# Mutations in a nanobody directed against an IS801/IS1294 transposase

The target was a bacterial protein containing an IS801/IS1294 transposase domain. Its site comprised largely hydrophobic strands with adjoining loops and helical residues.

Target sequence: MTERAAHLVDAVVPRVPVRQWVLTVPHRLRYQMAWNHGLSRAVLGVYTRALGDVYARGARARGIEGGQTGMVTALQRAGGALNTNVHFHTLALDGVFTEEPGGALAFHPAPGPSDAEVATALATIRQRVQRLLVCRGLEPAGEATGPADRLAEESPVLAEIVGAFS

Starting nanobody: QVQLQESGGGLVQPGSSLRLSCAASGFDFSGYSMAWVRQAPGKGPEWVSSIFAILGFTWYATSVKGRFSISRDNPSKTLYLQMNSLRPEDSAVYYCARLEMVGYIFRIDYRGQGTQVTVSS

Predicted structure:
């Protein structure tokens, strides 16, 4: 093997743990999101920010300040009959990056999320989505304070550990 | 050998946009994570943004998140930095950098000559 080939192999195999997150969109939102791409992007923003906060807060609890993760999210349809089940699927780097002295960027793996952290993230997503719908005139303001339990009942967050790189 | 050539800098007013490009050669571009770093006069280097070889994940420094966007085009071996809503504090020499990972640490192993960005009113 030449010196160049050996160097290429060594450089091409980065191993950073990755975790899959899934949010199932409630039936009530699917029609509105299908006809309103601005709403879809806004809901995506709420979801991805809440996930980012999970990683940032978890890192702070471990003494790591200023950590941020990276993620890629796709909207997936799980097909049935005339209805499409809509999921946000996220692949997240399962930890945070920090800038280190000497010009390095260090990755700090996260422990698996606790049930409480997942529940808090879901509650945050539910509340922010309700506010978003009220602000856009898609739900009355009184219902935004009241319907949080109904939205939670229909929007489970499924966290699945994918340890392909650990 | 490894070469990184930045371009697209210039003098602009606050609120303007610029797009930086970095032409890469001499290595398997698609296999490497890449970064933009910047250095203002009298200051140390500052990480701006990274784009990772794995799945194209991106990272941004807090000071630029929401304003800057990193991207890459693997067929053309080109790295980009779109800089919007530029501020005077963004003035610096911007370097394109190749990253090497050892354990969980990413370090710059090669960088270009840099391109000057100056934001002044």
């Amino acid at each position: 093997m030449t010196e160049r080939a050996a160097h290429l192999v060594d450089a091409v195999v980065p191993r950073v743990p990755v975790r899959q997150w899934v949010l199932t969109v409630p039936h009530r939102l699917r029609y509105q999101m299908a006809w309103n791409h601005g709403l879809s992007r806004a809901v995506l923003g709420v979801y991805t920010r809440a996930l980012g906060d999970v990683y940032a807060r978890g890192a702070r609890a471990r003494g790591i300040e200023g950590g941020q993760t990276g993620m890629v999210t796709a909207l997936q349809r799980a097909g049935g009959a005339l209805n499409t089940n809509v999921h946000f699927h996220t692949l997240a780097l399962d930890g945070v990056f920090t800038e280190e002295p000497g010009g390095a960027l260090a990755f700090h793996p996260a422990p698996g999320p606790s049930d409480a952290e997942v529940a808090t993230a879901l509650a945050t997503i539910r509340q922010r989505v309700q506010r978003l719908l009220v602000c856009r005139g898609l739900e009355p303001a009184g219902e935004a304070t009241g319907p949080a339990d109904r939205l939670a009942e229909e929007s489970p967050v499924l966290a699945e550990i994918v340890g392909a790189f650990s | 050998q490894v070469q990184l050539q930045e371009s697209g800098g210039g003098l602009v007013q606050p609120g303007s946009s610029l797009r930086l490009s970095c032409a890469a050669s001499g290595f398997d571009f698609s296999g490497y994570s890449m970064a933009w770093v910047r250095q203002a006069p009298g200051k140390g280097p500052e990480w701006v943004s990274s784009i990772f070889a794995i799945l194209g994940f991106t990272w941004y420094a807090t000071s630029v998140k929401g304003r800057f966007s990193i991207s890459r085009d693997n067929p053309s071996k080109t790295l980009y930095l779109q800089m919007n809503s530029l501020r005077p504090e963004d003035s610096a020499v911007y370097y394109c950098a190749r990253l090497e990972m050892v354990g969980y640490i990413f370090r710059i192993d090669y960088r270009g000559q840099g391109t000057q960005v100056t934001v002044s009113s």

Every structure and binding outcome described here was computed rather than measured. Numbering runs sequentially along each chain, not by an antibody scheme. Each trial mutated the incumbent, the best nanobody so far.

## Trial 1: L55F and R98Y

Leu55 in CDR2 grazed target Val72 and Leu91, while Arg98 in CDR3 made no steady contact. Mutating both was predicted to weaken binding. No reliable pose emerged, and these sparse contacts did not explain the loss.

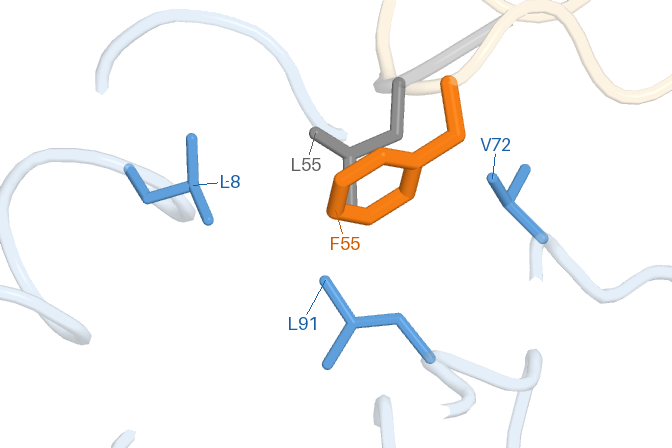
L55F near target Leu8, Val72 and Leu91, with the old side chain gray, the new one orange and target residues blue. Throughout, dashed lines are the polar contacts of just the one model drawn; a bond that most other predictions lack is treated as absent in the text.

## Trial 2: F57I and Y104K

Phe57 in CDR2 rested against target Val72, Leu91 and Leu93. Tyr104 in CDR3 touched target Pro17, Phe107 and Pro109 and shared a backbone hydrogen bond with Phe107. The calculation disfavored the mutations and could not place the variant confidently. Losing either ring may have loosened hydrophobic packing.

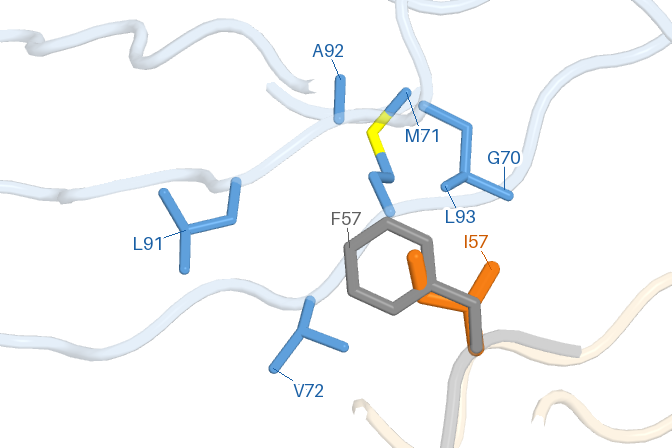
F57I, overlaid on the earlier pose, near target Val72, Leu91 and Leu93.

## Trial 3: I54P and Y104G

Ile54 in CDR2 contacted target Phe165, and Tyr104 lay against the target's Phe107 and two prolines. The result was a predicted loss, with no dependable pose. Proline restricts the backbone and glycine frees it, so either could have disturbed its loop.

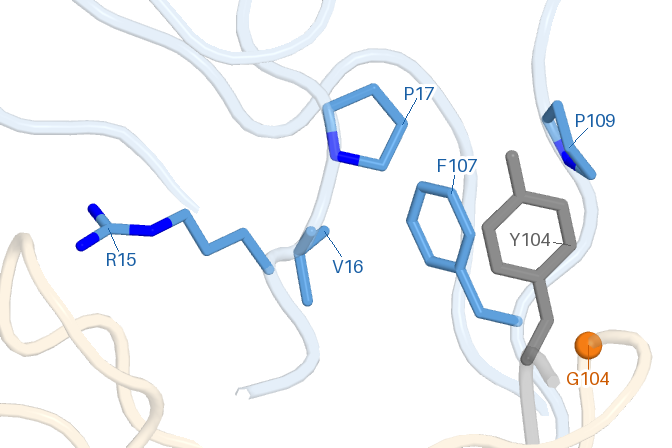
Y104G beside target Pro17, Phe107 and Pro109.

## Trial 4: D28T and F57I

Asp28 in CDR1 had no lasting contact, whereas Phe57 covered aliphatic residues on the target's strands. This pair was expected to hurt, and the binding mode became uncertain. Isoleucine may have covered that patch poorly, although its effect was not isolated.

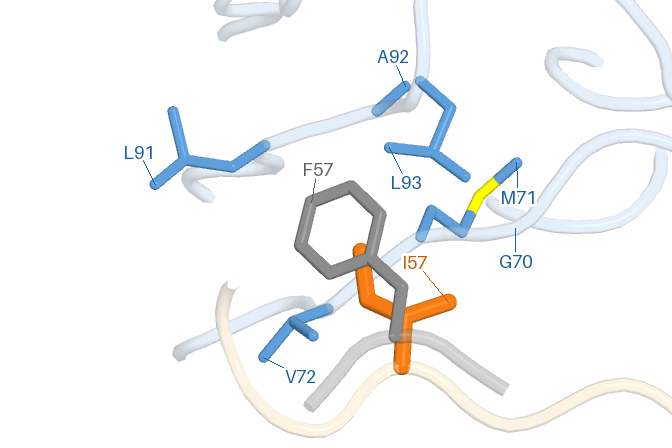
F57I beside target Val72, Leu91 and Leu93.

## Trial 5: F57Y and Y104H

Both mutations kept aromatic rings, at positions facing the target's leucines and prolines respectively. Binding was predicted to weaken, and no convincing complex formed. A hydroxyl among leucines could be costly to bury, but the two effects could not be separated.

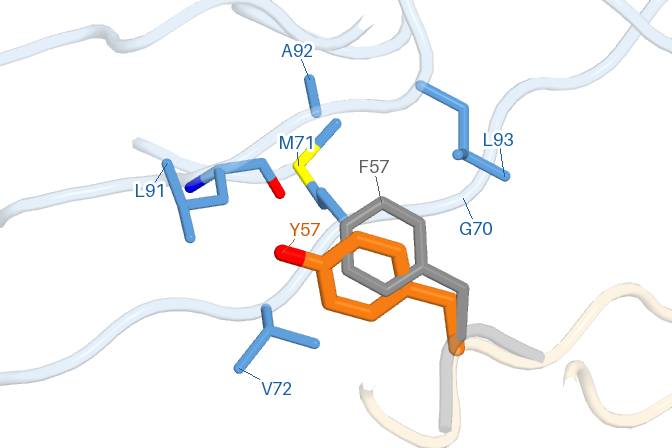
F57Y, overlaid on the earlier pose, near target Val72, Leu91 and Leu93.

## Trial 6: F52Y and I105E

Phe52 in CDR2 met target Leu93 and Phe97, and Ile105 in CDR3 met target Ala106. The variant was disfavored by the calculation, its placement unresolved. Both mutations brought polar groups to nonpolar contacts, a plausible cause.

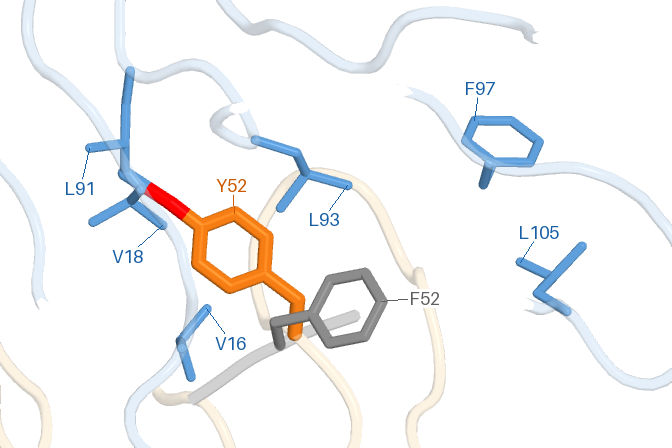
F52Y near target Leu93, Phe97 and Leu105.

## Trial 7: D28F and Y104E

Asp28 lacked a steady partner, while Tyr104 adjoined target Pro17, Phe107 and Pro109. Replacing them gave a predicted loss and no trustworthy pose. Glutamate may have suited that nonpolar patch poorly, though D28F could have contributed. The starting design remained the incumbent.

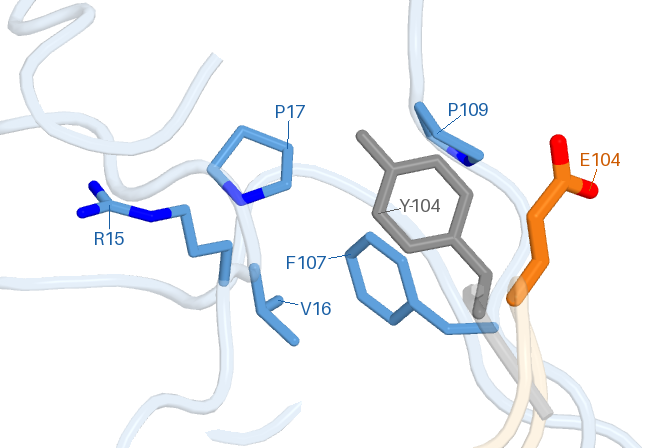
Y104E, overlaid on the earlier pose, near target Pro17, Phe107 and Pro109.

## Trial 8: M101Q

Met101 in CDR3 lay along the target loop at Pro14, Arg15 and Val16. The mutation was predicted to strengthen binding and was carried forward. Gln101 packed against Arg15 alone, so broader contact was not the explanation. Its amide may have better suited the loop's polar backbone.

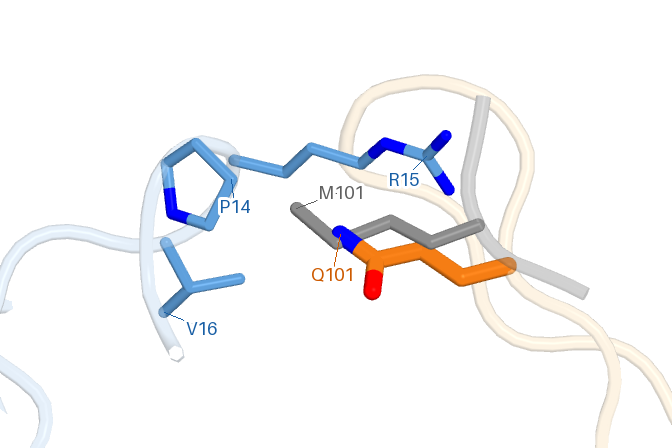
M101Q beside target Pro14, Arg15 and Val16.

## Trial 9: F106R

Phe106 in CDR3 sat against target Val16 and Phe97, its backbone hydrogen-bonded to that of target Leu105. Arginine brought a large predicted loss and left no credible pose. The likely cause was exchanging a ring for a charge in hydrophobic surroundings.

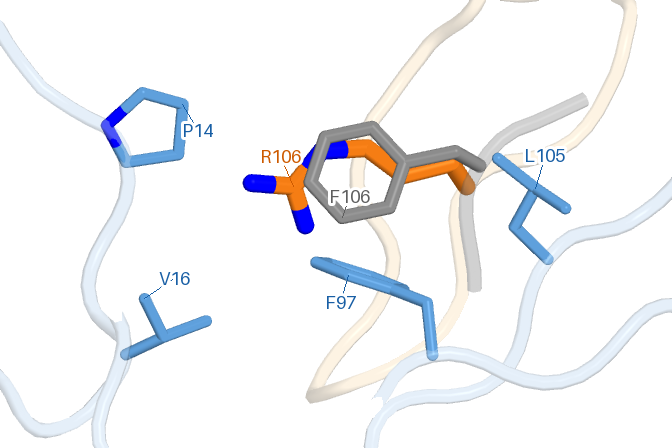
F106R near target Pro14, Val16, Phe97 and Leu105.

## Trial 10: F106V and R107I

Phe106 engaged target Val16 and Phe97, while its neighbor Arg107 only brushed target Ala104. Together the mutations were expected to hurt greatly, and the complex was poorly defined. Valine was probably too small to replace the ring, although R107I may have shared responsibility.

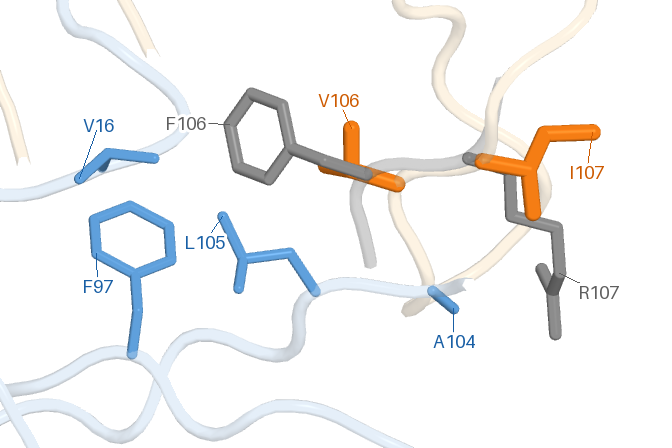
F106V and R107I, overlaid on the earlier pose, near target Val16, Phe97, Ala104 and Leu105.

## Trial 11: I54V and Y104V

In this incumbent, Ile54 touched target Val12 and Val13, and Tyr104 reached target Val16 besides its earlier partners. The calculation strongly disfavored the two valines and found no reliable arrangement. Shortening either side chain could have cost packing.

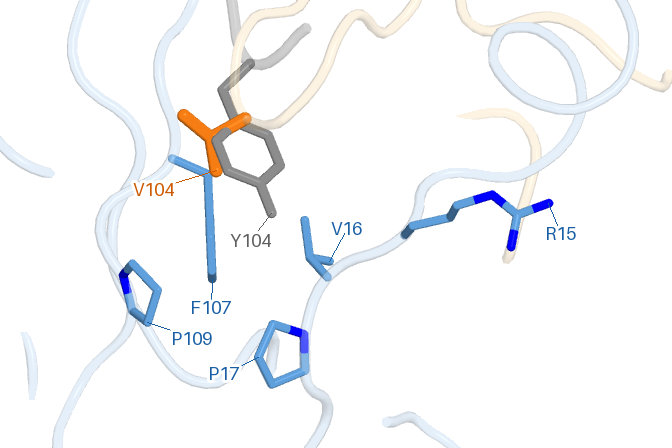
Y104V near target Val16, Pro17, Phe107 and Pro109.

## Trial 12: G31D and A53G

Neither Gly31 in CDR1 nor Ala53 in CDR2 contacted the target consistently. Their mutation produced a large predicted gain and a new incumbent. Asp31 packed against target Ala11, and Gly53 lightly touched target Ala11 and Val12. Binder Ile54 gained backbone-to-backbone hydrogen bonds with both helical residues, and binder Phe57 reached target Pro14. Glycine may have let CDR2 settle closer to the helix, but neither mutation could be credited alone.

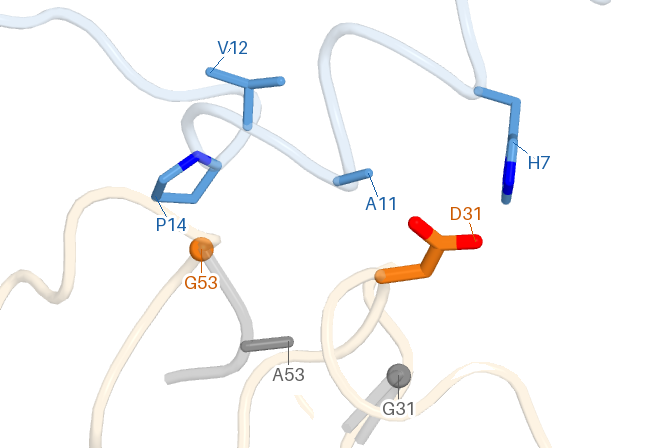
G31D and A53G near target His7, Ala11, Val12 and Pro14.

## Trial 13: Y104H

Tyr104 still contacted target Val16, Pro17, Phe107 and Pro109. Histidine left predicted binding essentially unchanged and was not adopted. It kept the backbone bond to Phe107 and packing against Phe107 and Pro109, suggesting that a smaller ring sufficed here. Binder Phe106 lost target Val16, while binder Asp31 and Arg107 gained target His7 and Ala104 respectively. This cast suspicion on F57Y in trial 5, although the backgrounds differed.

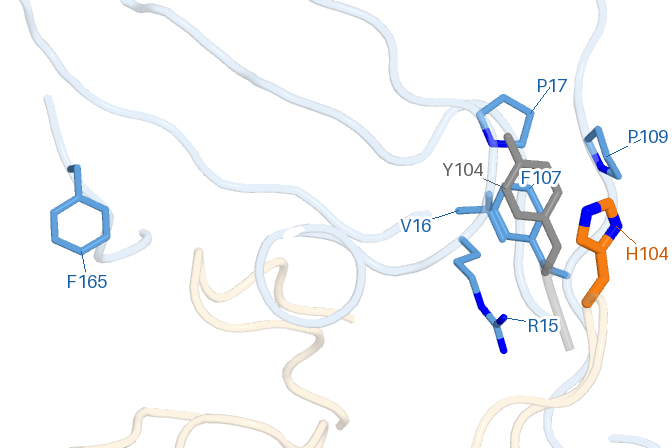
Y104H near target Val16, Pro17, Phe107 and Pro109.

## Trial 14: I54K and T58L

Ile54 bonded to the backbone of target Ala11 and Val12 and packed against the latter. Thr58 in CDR2 bonded to the backbone of target Met71 through both its backbone and its side chain. The pair was expected to help and was retained.

Both positions kept their backbone bonds, although the threonine hydroxyl was lost. Lys54 also packed against Ala11, and binder Leu55 gained a backbone bond with target Val12. A closer fit along the helix may explain the gain, whichever mutation caused it.

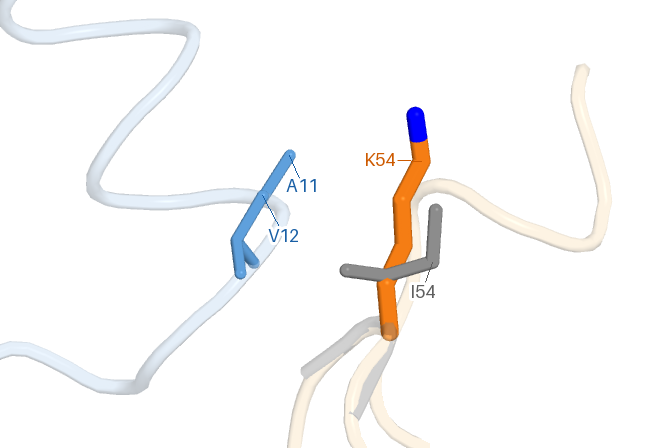
I54K beside target Ala11 and Val12.

## Trial 15: G53R and F106R

Gly53 skimmed target Ala11, Val12 and Pro14, while Phe106 pressed against target Pro14, Val16 and Phe97. Two arginines were predicted to weaken binding sharply, and no secure pose remained. Trial 9 suggested that F106R could account for this, though Arg53 may also have crowded the helix.

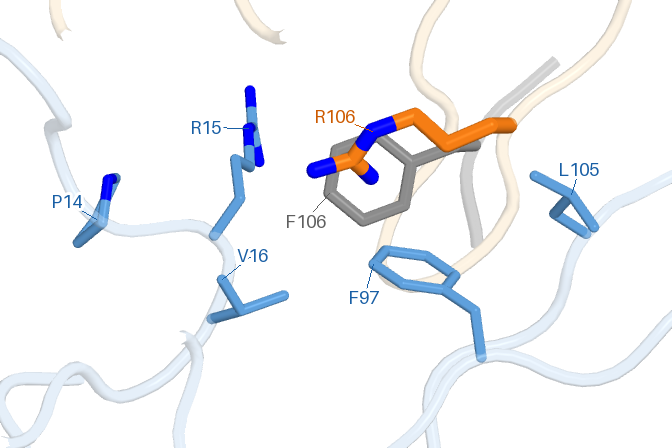
F106R near target Pro14, Val16, Phe97 and Leu105.

## The design carrying G31D, A53G, I54K, T58L and M101Q

The best design came from trial 14, with a confidently modelled interface and a large predicted gain over the start.

Final sequence: QVQLQESGGGLVQPGSSLRLSCAASGFDFSDYSMAWVRQAPGKGPEWVSSIFGKLGFLWYATSVKGRFSISRDNPSKTLYLQMNSLRPEDSAVYYCARLEQVGYIFRIDYRGQGTQVTVSS

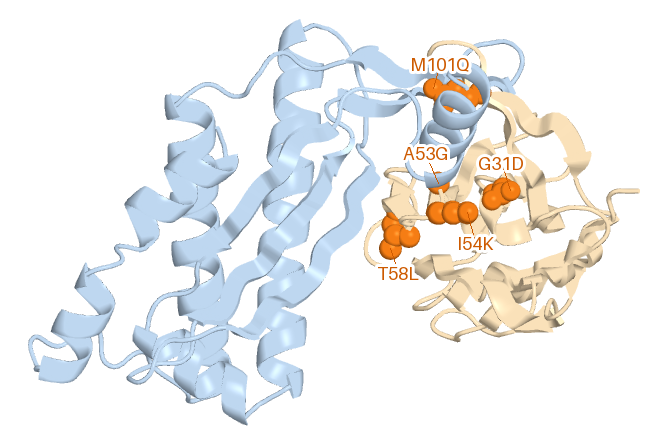
The final complex, with the target pale blue, the binder pale orange and mutated side chains as orange spheres.

The predictions favored aromatic binder residues on the target's hydrophobic surface: Phe52 against Leu93 and Phe97, Phe57 against Val72, Leu91 and Leu93, and Phe106 against Val16 and Phe97. Position 104 accepted tyrosine or, in the one isolated test, histidine. Binder Trp47 and Trp59 packed against target Leu105, and binder Thr62 and Lys65 hydrogen-bonded to target Gln68, but none was varied.

The calculations also favored backbone pairing, of CDR2 with target Ala11, Val12 and Met71, and of CDR3 with target Leu105 and Phe107. The preferred binder residues were Asp31 with Gly53, Lys54 with Leu58, and Gln101, which ultimately bonded to the backbone of target Arg15. The clearest change to avoid was arginine at 106. Paired mutations argued more tentatively against valine there, nonaromatic residues at 57 or 104, and added hydroxyls at 52 or 57.